# Designing a minibinder against a PadR family regulator: the interface, edit by edit

Target, a bacterial PadR family transcriptional regulator: MQTQLKRGTLEMCVLSILCRGDRYGYELVNIISDCMHITEGTIYPLMKRLKDAGSIDSYIVESQEGPPRKYYNITDSGRVIQKQQEEEWRTFSAAINRLLDGEEHRQ
Starting binder, a 90-residue minibinder: SYEELRHFMKLFVLDADEESKEALLKYVAKQAKKNFEELVLFLSSAFADIEEDIDEAEEEGEESEEEIREYRERLLELQASVRKVIEENQ

Here is the predicted structure of the unmutated complex.
């Protein structure tokens, strides 16, 4: 997958995951890595950009027995962006799949 | 675990804030009292990993030159802060 396409769709994926619950950074990398080849070198800068844009926030959780964790939560504006991005992707990908499947004249 | 600490340090270099720095140094100080030699070996490895990550980001060209410079400055600042904590436990 091209680097630019991968980064564009990764934002949508990160926001979608966070819509379903707050996650810490390492957890996010593991969730996404189970589905595609991706590294923390790609995910962590993306998290910074999403936070700077106001789409997500972060907070620290300390533990008595382990290192601190940085959790991320989606914001209200992030939820709006996620919904728009997912709808656009589903429409785009459905159109692409029709072309790949030879269904150019369906409907 | 030190795997989670490594990832937290990587996040700090890319997305630093005072709360993260305070939490990180507090944990490092705690670990220095419990397992000094193991911690020192780990920190050396973790800093090398982070430097390699920054070099890779620079080669890929997705990050701006200013962003790369900021990451390197934060790594240096983190190393200095961690060194001070380590020296306090020698």
């Amino acid at each position: 997958m091209q680097t630019q396409l991968k980064r564009g769709t990764l934002e949508m994926c990160v926001l979608s995951i966070l819509c379903r619950g707050d996650r810490y950074g390492y957890e996010l990398v593991n969730i996404i890595s189970d589905c595609m080849h991706i590294t923390e070198g790609t995910i962590y800068p993306l998290m910074k950009r999403l936070k700077d844009a106001g789409s997500i926030d972060s907070y620290i959780v300390e533990s008595q027995e382990g290192p601190p964790r940085k959790y991320y939560n989606i914001t209200d504006s992030g939820r709006v962006i996620q919904k728009q991005q997912e709808e656009e992707w589903r429409t785009f990908s459905a159109a692409i799949n029709r072309l790949l499947d030879g269904e150019e004249h369906r409907q | 675990s030190y795997e989670e600490l490594r990832h937290f340090m990587k996040l700090f270099v890319l997305d630093a804030d005072e709360e993260s720095k305070e939490a990180l140094l507090k944990y490092v100080a705690k670990q220095a009292k419990k397992n000094f030699e193991e911690l020192v070996l780990f920190l050396s490895s973790a800093f090398a990993d982070i430097e390699e990550d920054i070099d890779e980001a620079e080669e890929e060209g997705e990050e701006s030159e200013e962003e790369i410079r900021e990451y390197r400055e934060r790594l240096l600042e983190l190393q200095a802060s961690v060194r001070k904590v380590i020296e306090e436990n020698q």

The site on the target combined three kinds of surface. There was an aromatic and proline-lined part (Y24, Y26, Y44, P67, P68), a set of basic residues (R7, K48, R49, K51, R69, K70), and one acidic residue, E40. The binder's helix 1 covered much of it, while helices 2 and 3 and the loop after helix 3 reached the edges. Everything below about structure and binding was computed; none of it was observed in an experiment.

"The baseline" means the best design so far, and each candidate was compared with it.

## Helix 3 and the acidic loop

The first candidate carried D53V, in helix 3. The complex it formed with the target was predicted to be tighter than the baseline's, so D53V was carried forward. In the starting design, the binder's D53 sat close to the target's E40, negative beside negative. V53 touched E40 without a charge of its own, and the binder's K10 now lay against E40 as well. Relief of repulsion is the likely reason.

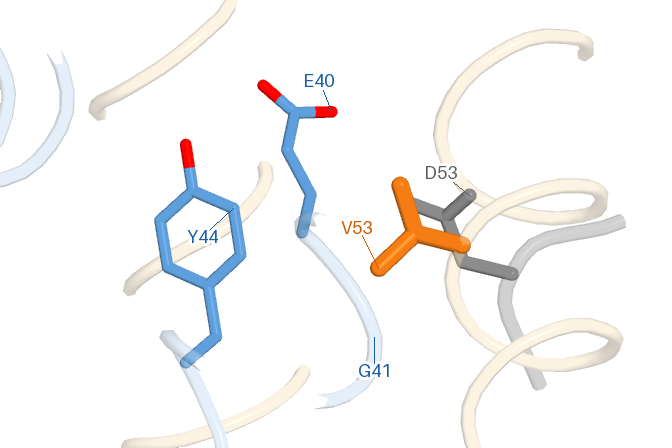
Close-up of D53V, with the old side chain in gray, the new one in orange and the target's E40, G41 and Y44 in blue. These views use one predicted model apiece and draw its polar contacts as dashes; the text counts only contacts that most of the models share.

Next came E62Q, in the loop after helix 3. Log: mut=E62Q vs ref=baseline -> equivalent, as predicted; the baseline stayed. E62 had made a salt bridge with the target's R7 and touched T3. Q62 kept both neighbors but, being neutral, lost the salt bridge. That charge pair probably added little here.

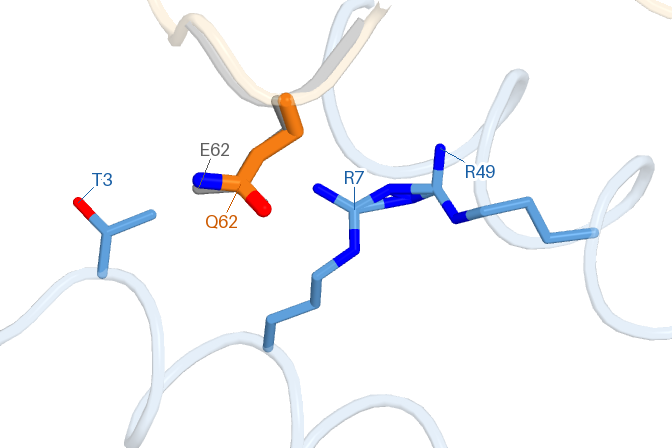
Close-up of E62Q beside the target's T3, R7 and R49.

The following candidate combined S1D, L5Y and E63D. With these edits, the binder was predicted to bind the target less avidly, and they were dropped. Y5 still rested on the target's P67, as L5 had, and S1 had hardly been in contact to begin with. The clearest loss was at position 63, where E63 had paired with R49 and lain against P45. D63 kept only a marginal contact with P45, perhaps because its side chain is shorter. The three edits were not separated, so the blame can't be assigned.

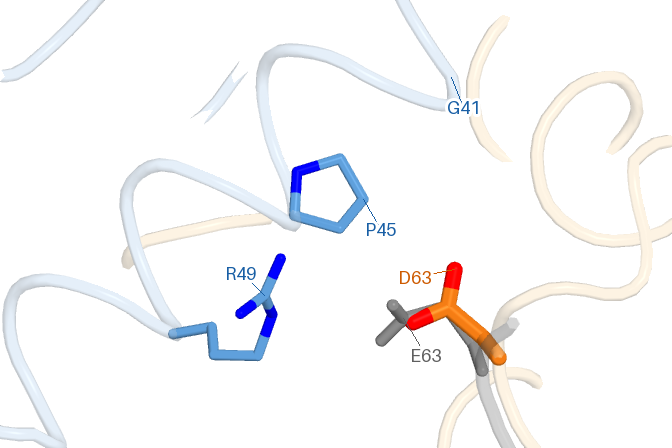
Close-up of E63D beside the target's G41, P45 and R49.

L5Q, D17Y and E62T were then tried together. The complex was predicted to be far looser than the baseline's, and the baseline stood. L5 had covered P67, D17 had made a salt bridge with K70, and E62 had paired with R7. The model did not place the new side chains reliably, so their contacts can't be compared. The set did remove two negative charges facing basic residues and one greasy contact, which may have contributed.

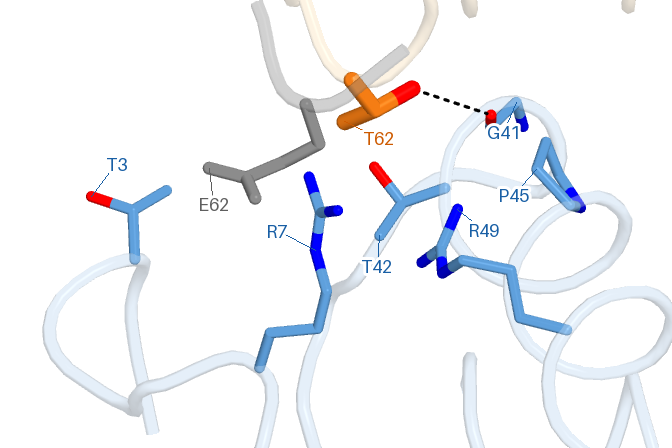
Close-up of E62T beside the target's T3, R7, G41, T42, P45 and R49.

## Helix 1 across from Y26 and E40

E3G, near the start of helix 1, was tested alone. Log: mut=E3G vs ref=baseline -> equivalent, again a prediction, and the baseline was kept. E3 had rested against the target's Y26, and G3, with no side chain, made no lasting contact. That contact was probably worth little.

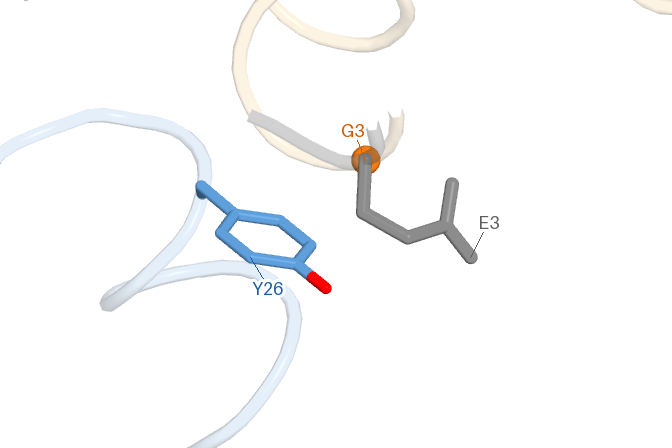
Close-up of E3G beside the target's Y26.

Another candidate joined E19R, E56R and E63K. With this trio, the binder was predicted to bind less avidly, and it was not adopted. E19 had lain against I60, and R19 only grazed it. E56 had hydrogen-bonded to the backbone of G41, and R56 lost that. K63 still touched P45, but its positive charge now sat near R49 where E63 had made a salt bridge. Placing positive charges on a site this basic is a plausible cause, though the edits were not tested singly.

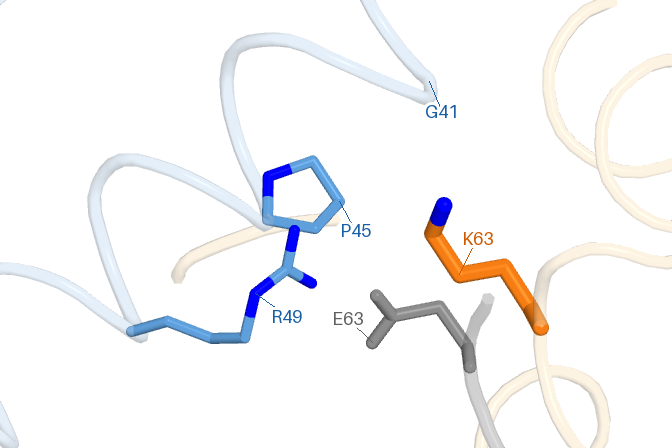
Close-up of E63K beside the target's G41, P45 and R49.

K10R was a single edit in the middle of helix 1. The complex was predicted to be looser than with the baseline, so K10 stayed. The result is instructive because the listed contacts did not change: K10 and R10 both made a salt bridge with E40 and lay against Y44. The contacts don't explain the drop; they show only that keeping the charge was not enough.

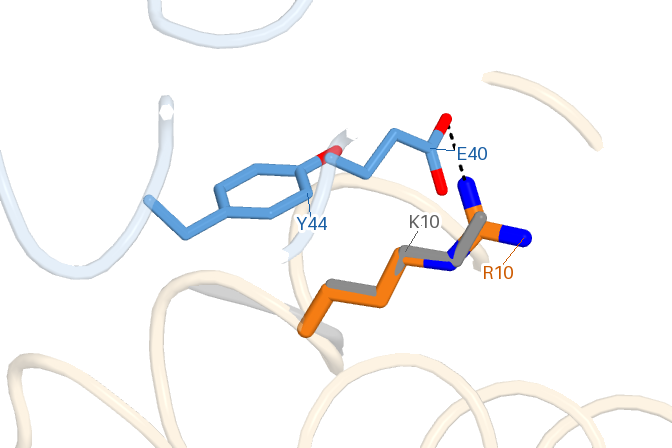
Close-up of K10R beside the target's E40 and Y44.

E3A, E4Q and A57K arrived together. Log: mut=E3A, E4Q, A57K vs ref=baseline -> far worse, by prediction, and the baseline was unchanged. E3 and E4 had both touched Y26, E4 had also made a salt bridge with R69, and A57 had sat against G41. The new side chains had no dependable modelled positions. Q4 can't form the salt bridge with R69, which may matter, but A57K also put a long, charged side chain where a tiny one had fitted.

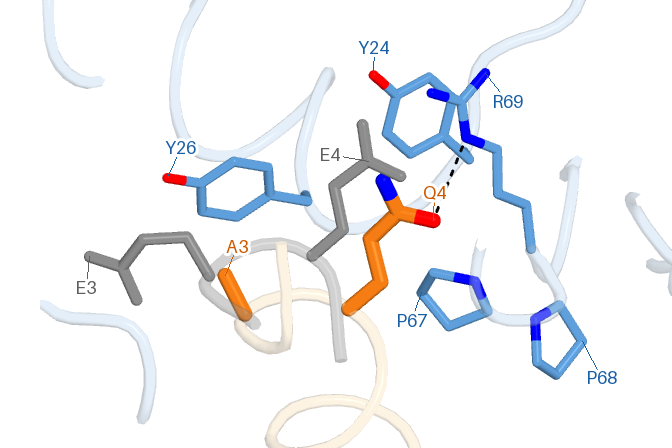
Close-up of E3A and E4Q beside the target's Y24, Y26, P67, P68 and R69.

## Facing K70, Y72 and the backbone of Y44

The next candidate carried D15Q, at the end of helix 1, with K34E and E65A. With these edits, the binder was predicted to bind the target more avidly, and all three joined the baseline. D15 had made salt bridges with K51 and K70 and hydrogen bonds with K70 and Y72. Q15 gave those up, hydrogen-bonded to the backbone of Y44 and still touched K48. Positions 34 and 65 had no steady contact with the target before or after. The contacts therefore point to Q15, whose neutral amide suits a backbone partner, but the three edits were never separated.

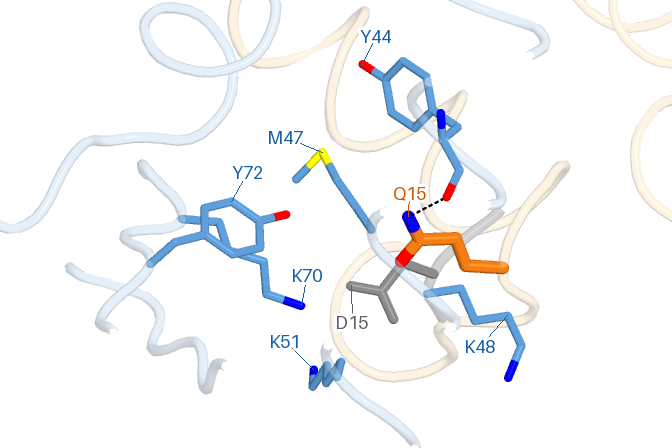
Close-up of D15Q beside the target's Y44, M47, K48, K51, K70 and Y72.

H7T, K10M and E19Q were tried on this new baseline. The complex was predicted to be much looser, and the edits were rejected. H7 had touched G25, Y44 and Y72 and hydrogen-bonded to both tyrosines, whereas T7 made only glancing contacts. M10 still lay against E40 and Y44 but had no charge to pair with E40. Q19 lost a salt bridge with K70. Losing the aromatic ring and two charge pairs at once probably hurt, in proportions that can't be told apart.

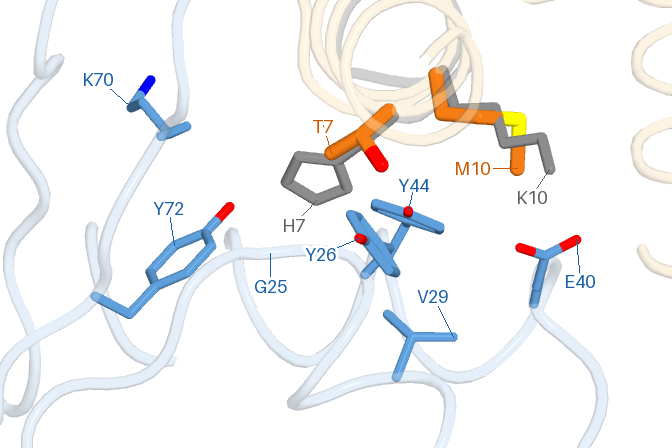
Close-up of H7T and K10M beside the target's G25, Y26, V29, E40, Y44, K70 and Y72.

E3G returned, now with A16G and E52K. Log: mut=E3G, A16G, E52K vs ref=baseline -> equivalent, as computed, and the baseline stayed. G3 kept only a trace of E3's contact with Y26. Positions 16 and 52 had no steady contact with the target in either version, which fits the lack of change.

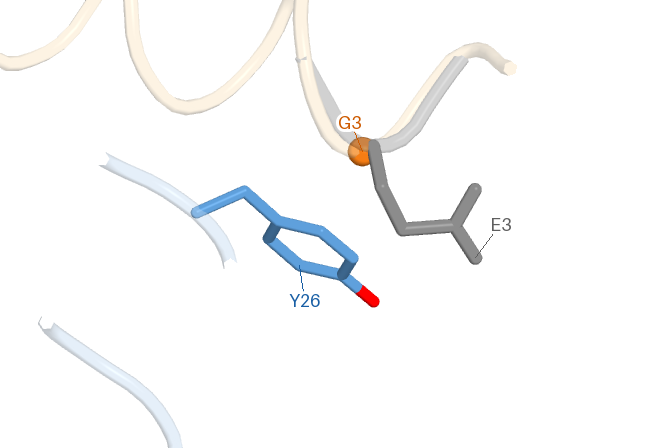
Close-up of E3G beside the target's Y26.

D17G was a single edit in the loop between helices 1 and 2. With it, the binder was predicted to bind far less avidly, so D17 was retained. D17 had made a salt bridge with K70, and G17 had nothing to replace it. H7 also lost its contact and hydrogen bond with Y72. The missing negative charge opposite K70 is the simplest explanation.

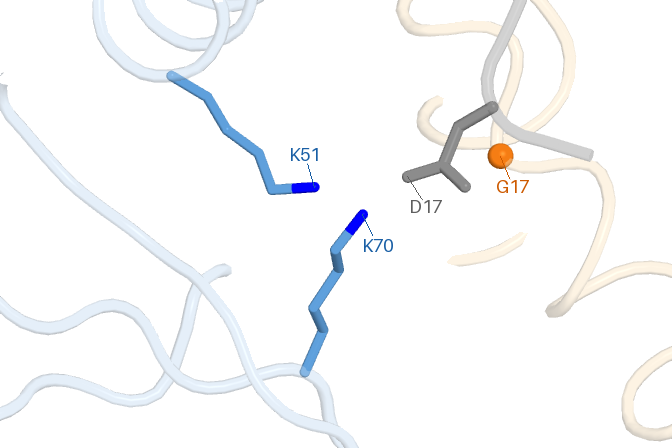
Close-up of D17G beside the target's K51 and K70.

## L11, L14 and the outer helices

L11K, S20G and E62K came next as a set. The complex was predicted to be far looser than the baseline's, and none was kept. L11 had lain against Y44 and K70, S20 had hydrogen-bonded to K70, and E62 had made salt bridges with R7 and R49. The model gave no trustworthy placement for the replacements. Two new lysines near basic target residues would be expected to repel them, but the set doesn't show which edit cost most.

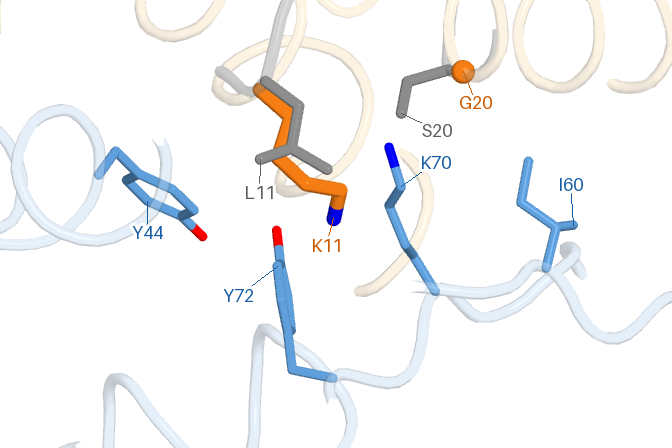
Close-up of L11K and S20G beside the target's Y44, I60, K70 and Y72.

E3G was then tested alone on the current baseline. Log: mut=E3G vs ref=baseline -> equivalent, once more a prediction, with no change of baseline. The contact with Y26 shrank to almost nothing, again without apparent cost.

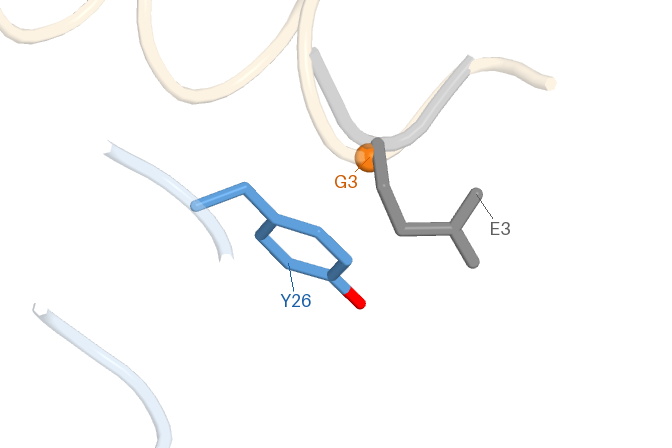
Close-up of E3G beside the target's Y26.

The candidate with L14V, A16G and K33R followed. With these edits, the binder was predicted to bind the target just as before, and the baseline stood. L14 had lain against Y44; V14 did too, and also reached K48. Both are greasy side chains, so the swap was mild. Positions 16 and 33 had no steady contact with the target.

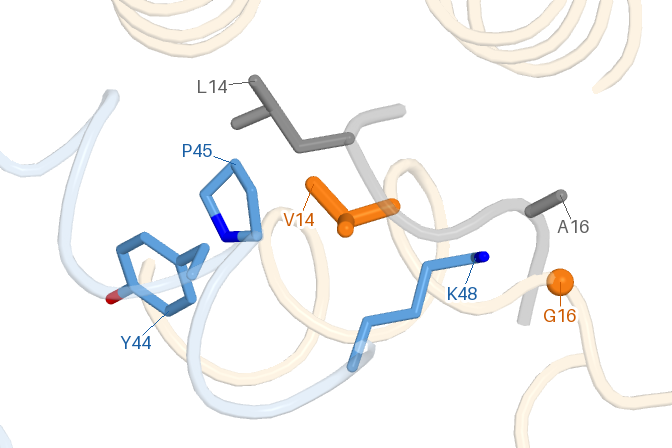
Close-up of L14V and A16G beside the target's Y44, P45 and K48.

F36P, in helix 3, was also tried. The complex was predicted to be no different from the baseline's, which was kept. Neither F36 nor P36 had steady contact with the target, consistent with the result.

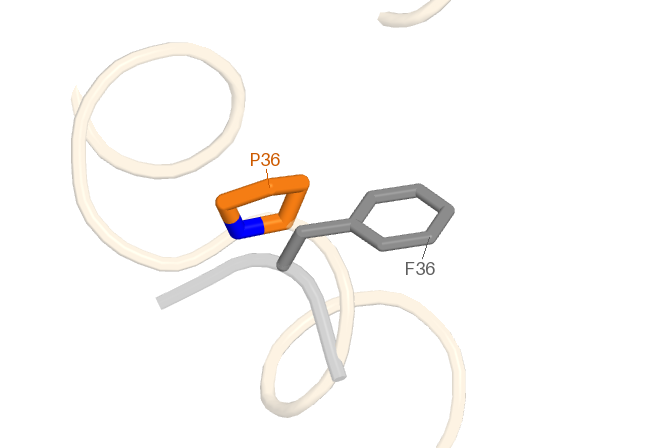
Close-up of F36P, where no target residue is close enough to be drawn.

## The resulting binder

The best design overall carried D53V, D15Q, K34E and E65A, and was predicted to bind far better than the starting binder.

Final binder: SYEELRHFMKLFVLQADEESKEALLKYVAKQAKENFEELVLFLSSAFADIEEVIDEAEEEGEESAEEIREYRERLLELQASVRKVIEENQ

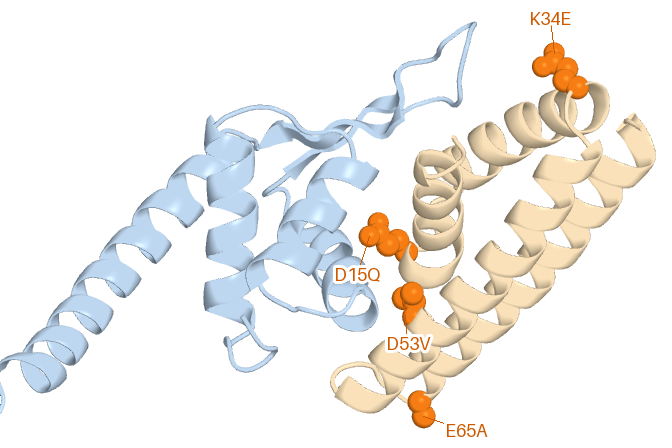
The whole final complex, with the target in pale blue, the binder in pale orange and the side chains that differ from the start as orange spheres.

## What this target wants from a binder

The predictions favor a helix 1 that meets the tyrosines with H7, L11 and L14, and E40 with K10. Position 10 seems to want lysine itself, since arginine did worse alone. Position 14 tolerated valine. Position 15 favored a neutral, hydrogen-bonding glutamine, although its two companion edits leave some doubt.

Around the basic residues, they favor negative charge, most clearly D17 opposite K70. E63 opposite R49 looks useful too, but was only changed in combinations. E62 could become neutral glutamine without apparent loss; threonine and lysine there appeared only in sets that failed badly. Near E40, they favor an uncharged side chain at position 53 over an acidic one.

E3 appears dispensable: glycine matched it each time, and alanine was tried only among other edits. What to avoid is acid beside E40, added positive charge near R7, R49 and K70, and loss of the D17 charge.